A minibinder against phosphoribosyl-ATP pyrophosphatase

Target, a bacterial phosphoribosyl-ATP pyrophosphatase: MNNEQSLAFLSKLEKVIQDRLQNPSEESYTSKIAQKGVNKVAQKVGEEAVETVIEAVNGTEELLKEEAADLIYHLLLLLNYKGLELKDIVKVLEKRHS

Starting binder, 79 residues: EPEPETESELLARKTRELERLIAASIPELRPIYQGHLDAGRSLHETDPGVMTANAFEVHLNVLIAVAKKYNAKAARAAQ

Co-folded model of the target and the binder:
Amino acid sequence: MNNEQSLAFLSKLEKVIQDRLQNPSEESYTSKIAQKGVNKVAQKVGEEAVETVIEAVNGTEELLKEEAADLIYHLLLLLNYKGLELKDIVKVLEKRHS
Amino acid sequence: EPEPETESELLARKTRELERLIAASIPELRPIYQGHLDAGRSLHETDPGVMTANAFEVHLNVLIAVAKKYNAKAARAAQ
Repeated sequence: MNNEQSLAFLSKLEKVIQDRLQNPSEESYTSKIAQKGVNKVAQKVGEEAVETVIEAVNGTEELLKEEAADLIYHLLLLLNYKGLELKDIVKVLEKRHS
Repeated sequence: EPEPETESELLARKTRELERLIAASIPELRPIYQGHLDAGRSLHETDPGVMTANAFEVHLNVLIAVAKKYNAKAARAAQ
């Protein structure tokens, strides 16, 4: 997968998350976490962030990639839970670095 | 029925649980956990309108969950 395809996957993942929030399922991890409420969704973001710090400071490249991927996933989930999209965050970043 | 914990009692209980988990963690991770605990507690104490009791509880839950996970990993690796 080239860089453009890899970054475009974040858009696809965001749409999957949106679908799981709009169409809850007992078998969907995303649905189960979201059903527990905002404190749980926010807690998962915090957990993955601390785990990413741990693996960066005292872990391996392999584990760091795993925790960073989990952090990205749960951040997208939290944003969607709050009615935001990734593009809203990108606009903030563009303003800061343009 | 037992009386519900106050907000202050709940935060104190979770802080003590976290402190026990930190003490049981490998030495390399203790400063990471302690730093997060100290920062969250200090912000809650000095600016409770920003770091509300609800936010501080979520912060404590984060650290408790991570410390439990990594303590279990360390215990398995030591077997």

The site is a helical surface of the target. Asn39, Ala42 and Gln43 lie at one end, followed by Gly46 and a hydrophobic patch of Val50, Val53, Ile54 and Val57, with Asn58 at the far end. The acidic residues Glu47, Glu51, Glu55 and Glu67 flank the patch. The binder meets this surface with its second and third helices, and all mutations are in the binder. Every structure and outcome here is computed, and none has experimental confirmation.

Should the binder carry Glu28Asp, its predicted affinity holds steady. Glu28, in helix 2, rests against target Asn58, while the shorter aspartate only grazes it. This contact seems to contribute little, and the starting design remains the current lead.

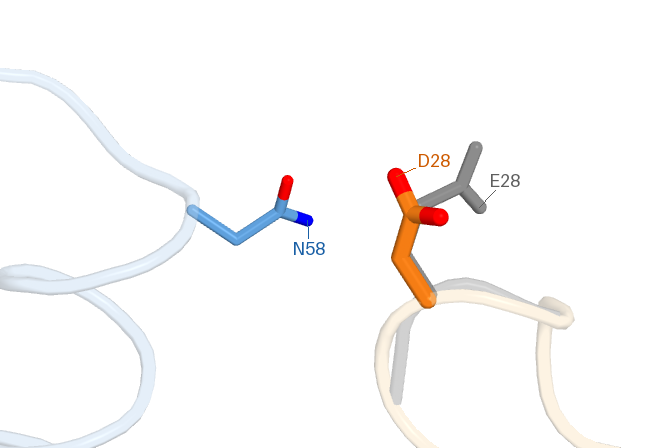
Glu28Asp beside target Asn58, with the old side chain in gray, the new one in orange and target residues in blue. Here and below, any dashes link polar atoms that lie close in one sampled model; the text counts only contacts that most of the models share.

With Tyr70Arg, predicted binding is sharply diminished. Tyr70, in helix 3, lies against target Glu51, Ile54 and Glu55 and hydrogen bonds to Glu55. Arginine looks well suited to these acids, and it does form salt bridges with Glu51 and Glu55 while still touching Ile54. However, binder Lys69 loses its packing against target Glu51 and its salt bridge to Glu67, and binder Lys73 loses its bridge to Glu55. The new charge may compete with the lysines, and a flexible chain probably replaces the ring's broad surface poorly. Tyrosine stays.

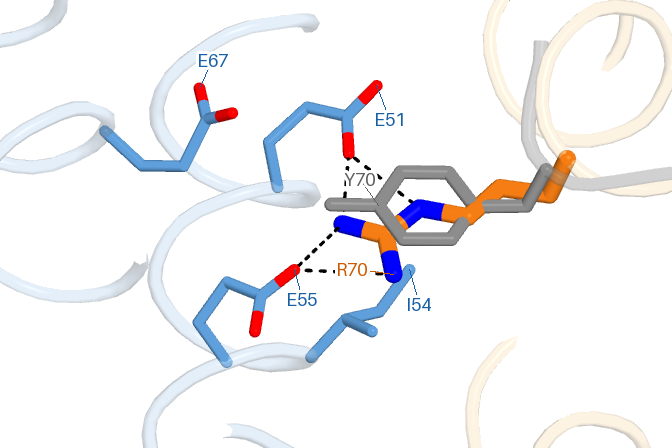
Tyr70Arg with target Glu51, Ile54, Glu55 and Glu67.

Against the current lead, Val62Ala is predicted to bind better. Val62, in helix 3, touches target Gln43, Gly46 and Glu47, and alanine keeps Gly46 and Glu47. Helix 2 meanwhile gains contacts: binder Leu29 with target Asn58, Ile32 with Val57, and His36 with Val50. Glycine has no side chain, so a small residue opposite it plausibly lets the helices settle closer. The gain comes even though the Lys69 bridge to target Glu67, the Lys73 bridge to Glu55 and the Tyr70 packing against Glu55 are lost. This variant becomes the current lead.

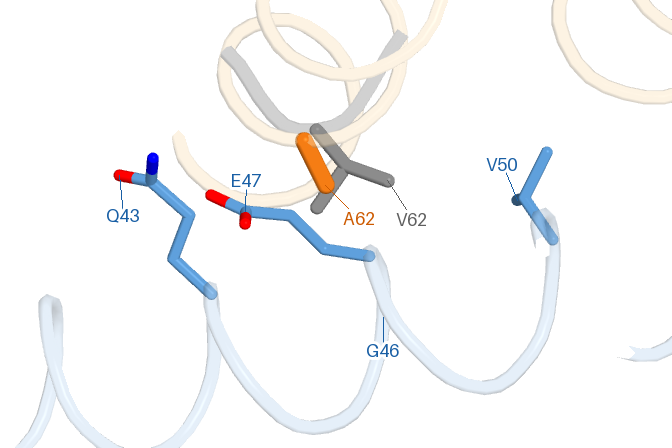
Val62Ala with target Gln43, Gly46, Glu47 and Val50.

The Tyr70Val variant is predicted to bind far worse and is dropped. Tyrosine covers target Glu51 and Ile54 and hydrogen bonds to Glu55, whereas valine makes no lasting contact with the target. Binder Glu28 also comes away from target Asn58. Hydrophobic character alone is evidently insufficient without the ring's reach and its hydroxyl.

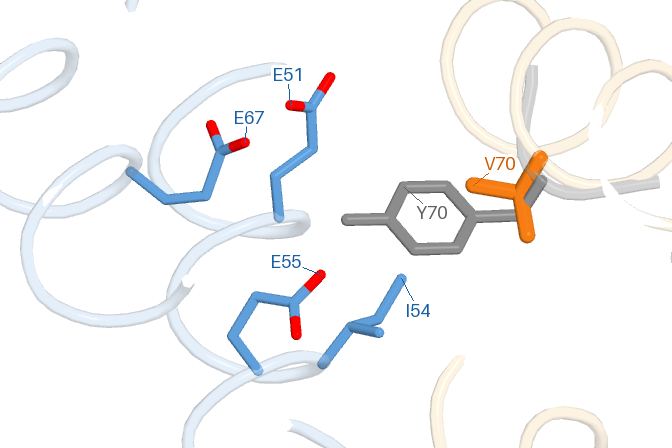
Tyr70Val with target Glu51, Ile54, Glu55 and Glu67.

Carrying Asn61Tyr, the binder is probably weaker than the current lead, according to the prediction. Both side chains at this helix 3 position lie against target Gln43, so the contacts do not explain the decline. The larger ring finds no new partner, and asparagine is retained.

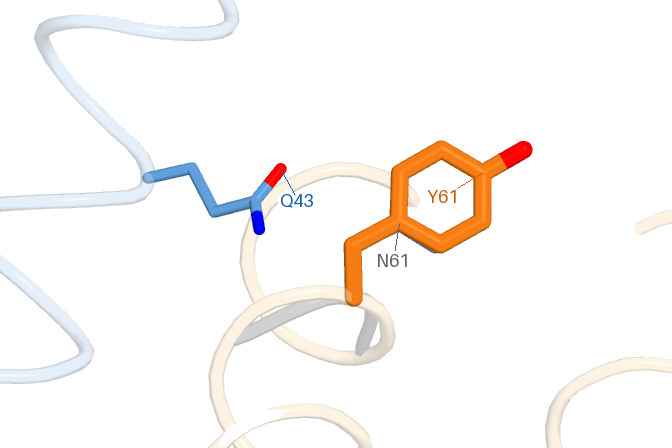
Asn61Tyr with target Gln43.

If the binder takes Val58His, its computed affinity falls steeply. In the current lead, this helix 3 valine nestles among target Asn39, Ala42 and Gln43. Histidine keeps the Asn39 contact and hydrogen bonds to Gln43, as binder Asn61 now does too. It loses Ala42, however, and binder Asn54 loses its hydrogen bond to target Asn39. The new polar bonds apparently cannot make up for the close fit of a compact nonpolar group, so valine stays.

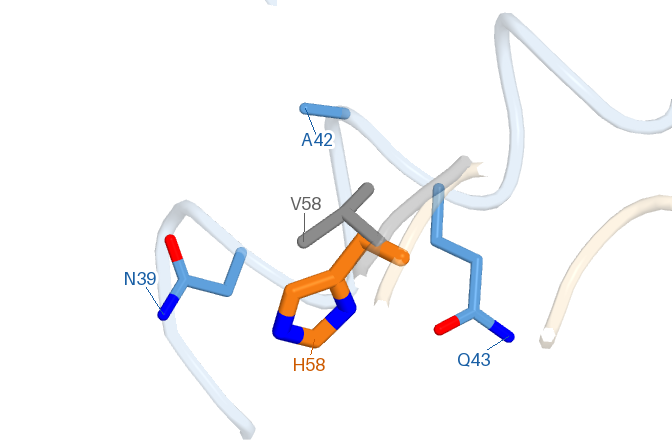
Val58His with target Asn39, Ala42 and Gln43.

With His36Met, modelled binding is preserved. His36, in helix 2, touches target Val50, and methionine extends that contact to Val53. A nonpolar chain suits these valines, but binder Leu29 loses touch with target Asn58, and the changes may cancel. The mutation is not carried forward.

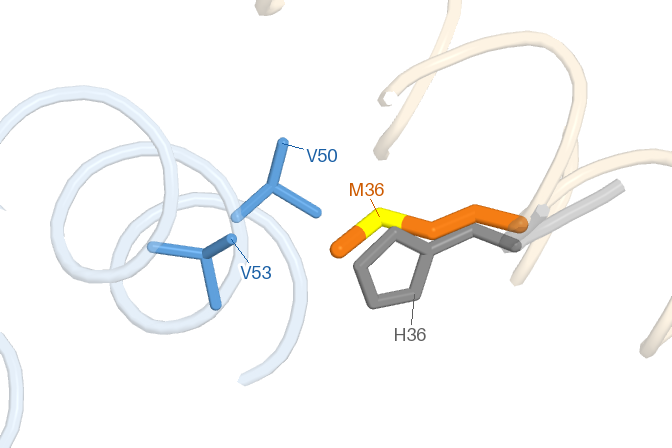
His36Met with target Val50 and Val53.

Compared with the current lead, Leu29Asn comes out better in the prediction. Leu29, in helix 2, lies against target Ile54 and Asn58. Asparagine gives up that packing and hydrogen bonds to Asn58. Binder Glu28 gains a backbone hydrogen bond with the same residue, and binder Ile32 reaches target Val53. An amide can both donate and accept hydrogen bonds, which likely suits this polar end of the site better than leucine does. The current lead now carries Val62Ala/Leu29Asn.

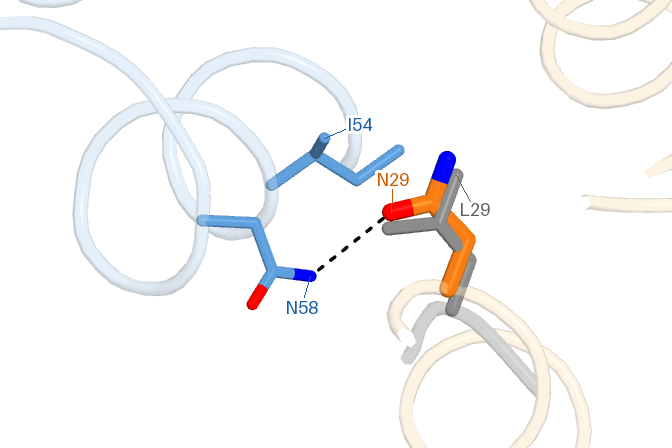
Leu29Asn with target Ile54 and Asn58.

The Glu28Lys variant brings no predicted gain or loss. Lysine preserves the backbone hydrogen bond with target Asn58, adds a bond to that residue's own backbone, and lies against it. Since neither shortening the side chain nor reversing its charge matters much, binder position 28 appears tolerant. The current lead keeps glutamate.

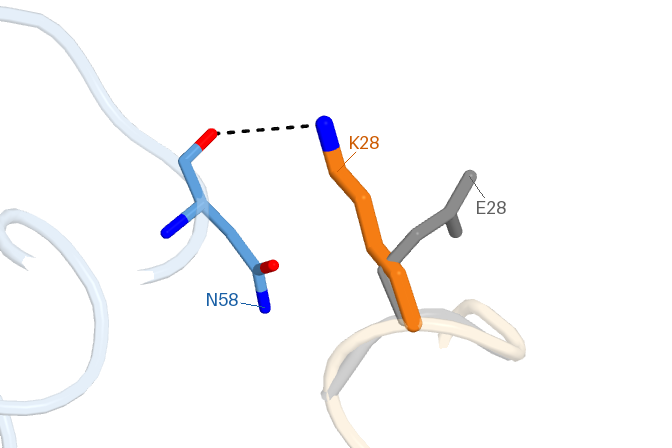
Glu28Lys with target Asn58.

Carrying Val58Ala/Ala65Glu/Lys73Ile, the binder is expected to be far weaker than the current lead. All three positions are in helix 3. Alanine at 58 gives up valine's packing against target Asn39, Ala42 and Gln43, leaving just a brush with Gln43. Glutamate at 65 touches target Glu47, as alanine does, but sets one acid beside another. Isoleucine at 73 loses the lysine's faint contact with target Glu55. Binder Lys69 regains its salt bridge to target Glu67, which does not rescue the variant. Lost packing and charge repulsion are both plausible causes, but their shares cannot be separated. The set is discarded.

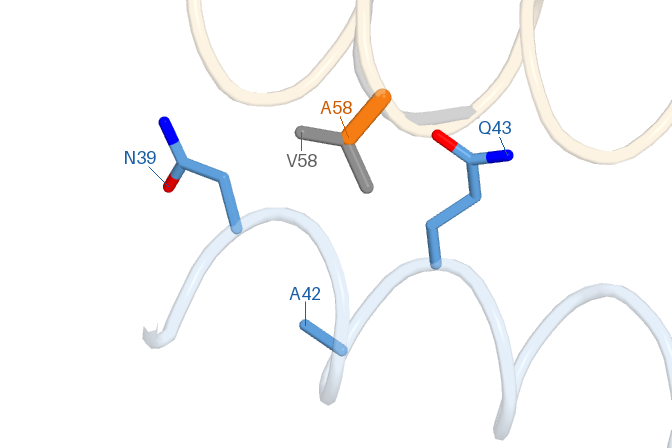
Val58Ala with target Asn39, Ala42 and Gln43.

Should the binder carry Tyr70Asn, its predicted affinity falls. Asparagine hydrogen bonds to target Glu51, but loses tyrosine's packing across Glu51, Ile54 and Glu55 and its bond to Glu55. Binder Lys69 also stops lying against target Glu51. A short polar group seems able to engage the nearby acid while leaving the hydrophobic surface uncovered. Tyrosine is kept.

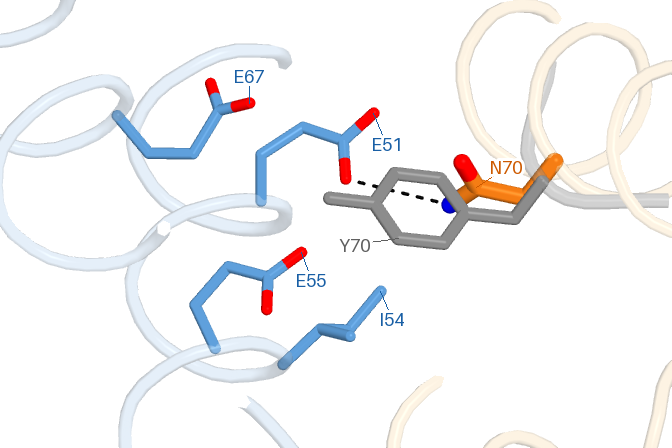
Tyr70Asn with target Glu51, Ile54, Glu55 and Glu67.

With Val58Gln/Ala62Tyr/Lys69Glu, computed binding is greatly diminished. Glutamine at 58 only skims target Asn39 and Gln43 and misses Ala42. Tyrosine at 62 keeps target Gly46 and Glu47 and adds Val50, but puts a large ring where a smaller residue has already helped. Glutamate at 69 replaces the salt bridge to target Glu51 with a close approach of like charges. Binder His36, Asn54 and Asn61 also lose their respective contacts with target Val50, Asn39 and Gln43, as though the helices were being wedged away. Any of the mutations could contribute, and none is carried forward.

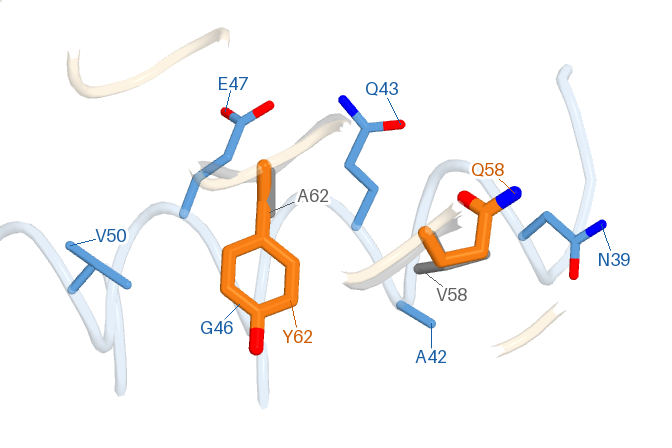
Ala62Tyr and Val58Gln with target Asn39, Ala42, Gln43, Gly46, Glu47 and Val50.

Set against the current lead, Arg13Met/Glu28Lys/His36Phe is predicted to bind better. Position 13, in helix 1, has no persistent target contact with either residue. Lys28 makes the same bonds and packing with target Asn58 as it does when introduced alone. Phe36 covers target Val50 and Val53, where histidine reaches only Val50, and binder Ile32 gives up Val53. A nonpolar ring over the valines is an appealing explanation, since Glu28Lys alone is neutral. Yet methionine at 36 reaches the same valines without a gain, and neither His36Phe nor Arg13Met is tested alone. The credit belongs to the set, and all three join the current lead.

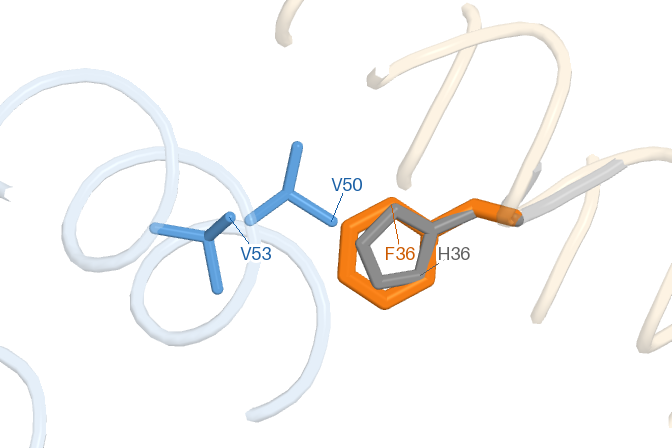
His36Phe with target Val50 and Val53.

The Ala65Arg variant is computed to bind about as well as the current lead and is set aside. Arginine keeps alanine's contact with target Glu47 and adds a salt bridge to it, but also approaches the positive charge of target Lys40. Attraction and repulsion may roughly offset each other.

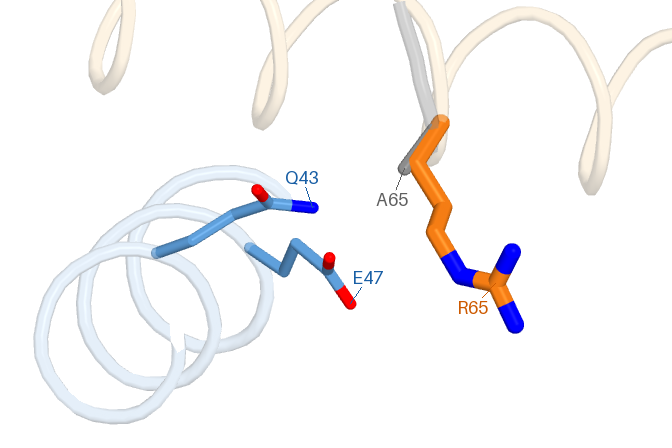
Ala65Arg with target Gln43 and Glu47.

Carrying Tyr70Ser, the binder is predicted to be weaker than the current lead. Serine has a hydroxyl but makes no sustained target contact, so the packing against target Glu51 and Ile54 and the hydrogen bond to Glu55 all disappear. Binder Lys69 again loses its packing against target Glu51. The hydroxyl seems useful only when held far enough out, and tyrosine remains.

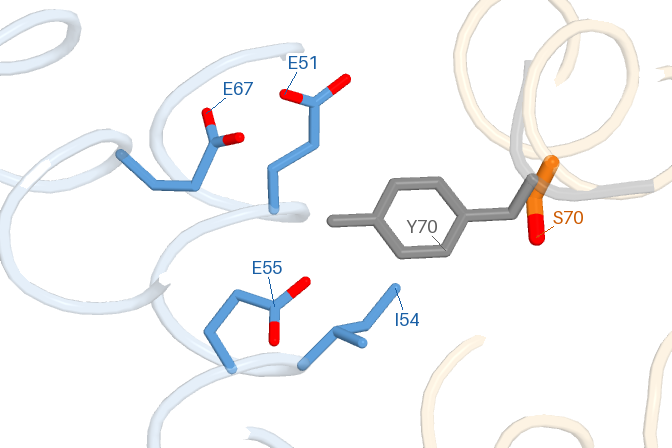
Tyr70Ser with target Glu51, Ile54, Glu55 and Glu67.

If the binder takes Asn54Asp, its modelled affinity stays about level. Binder Asn54, in helix 3, hydrogen bonds to target Asn39, while aspartate forms no stable contact. That bond at the edge of the site appears dispensable, which suggests that its loss is not the main problem in the position 58 variants. The current lead is unchanged.

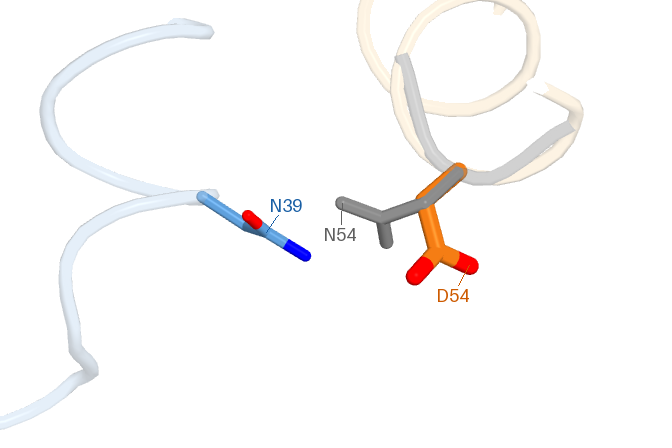
Asn54Asp with target Asn39.

With Ala65Leu, predicted binding is diminished. Leucine and alanine both touch target Glu47, and the contacts offer no clear explanation. Size alone is an unlikely cause, because arginine is tolerated here. Leucine may crowd the carboxylate with nonpolar bulk while offering no compensating charge. Alanine stays.

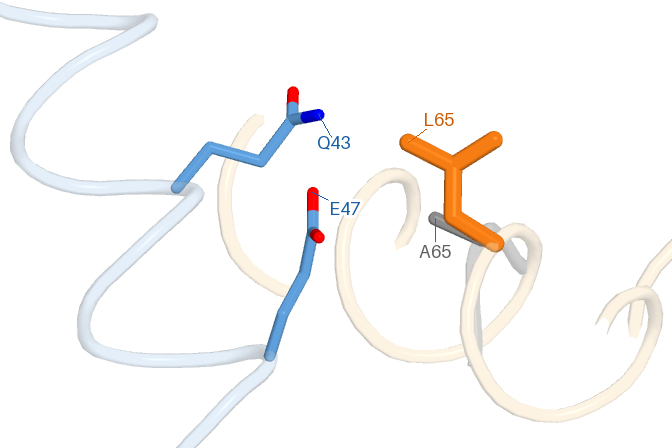
Ala65Leu with target Gln43 and Glu47.

Relative to the current lead, Val66His is predicted to bind far worse. Val66, in the middle of the helix 3 contact face, fits against target Glu47, Val50 and Glu51. Histidine keeps Val50 and Glu51 and hydrogen bonds to Glu51, but loses Glu47. Although binder Tyr33 gains target Val50, both Lys69 and Tyr70 lose their packing against target Glu51, and Lys28 loses its bond to the backbone of target Asn58. The larger polar ring probably disturbs a close fit on which its neighbors depend. Valine is retained.

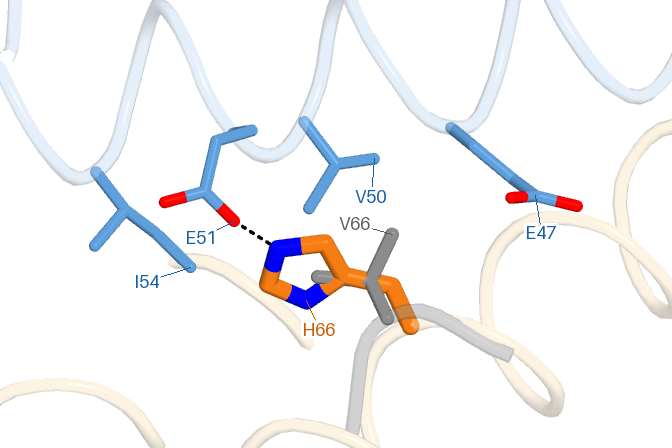
Val66His with target Glu47, Val50, Glu51 and Ile54.

The best design overall carries Arg13Met/Glu28Lys/Leu29Asn/His36Phe/Val62Ala. It is predicted to bind far better than the starting design, and its interface is modelled with confidence.

Final binder: EPEPETESELLAMKTRELERLIAASIPKNRPIYQGFLDAGRSLHETDPGVMTANAFEVHLNALIAVAKKYNAKAARAAQ

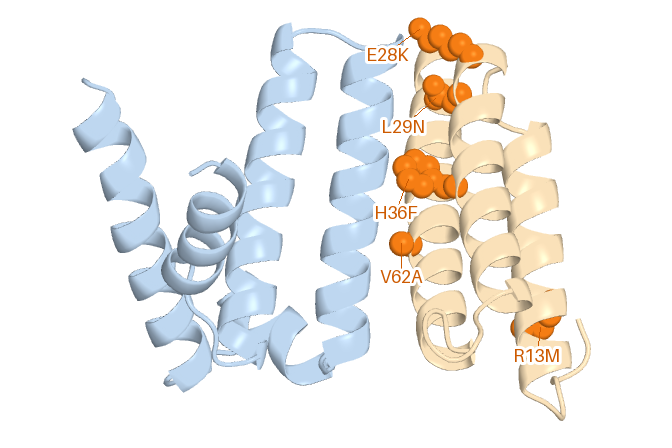
The final complex, with the target in pale blue, the binder in pale orange and the side chains that differ from the start as orange spheres.

The predictions favor compact side chains along the binder's helix 3: valine at 58 against target Asn39, Ala42 and Gln43, alanine at 62 opposite Gly46, and valine at 66 against Glu47, Val50 and Glu51. At binder position 70 they favor tyrosine, which covers target Glu51 and Ile54 while hydrogen bonding to Glu55, and which outperforms arginine, valine, asparagine and serine. Beside it, binder Lys69 pairs with target Glu51, though its role is never tested alone.

On helix 2, the favored design covers the target's hydrophobic patch with binder Ile32, Tyr33 and Phe36, assisted by Leu63 from helix 3. The support for phenylalanine comes only from a combined variant. At the end of the patch, the predictions prefer a hydrogen-bonding asparagine to leucine at binder position 29, facing target Asn58. Binder positions 28 and 54 tolerate the substitutions tried, and 65 accepts alanine or arginine.

The predictions disfavor histidine at binder positions 58 and 66, tyrosine at 61 and leucine at 65. On the weaker evidence of combined variants, they also argue against alanine or glutamine at 58, a large ring at 62, and acids at 65 or 69 facing the target's glutamates. Across this site, an added hydrogen bond or salt bridge is no guarantee of better predicted binding, especially when it costs close packing along helix 3.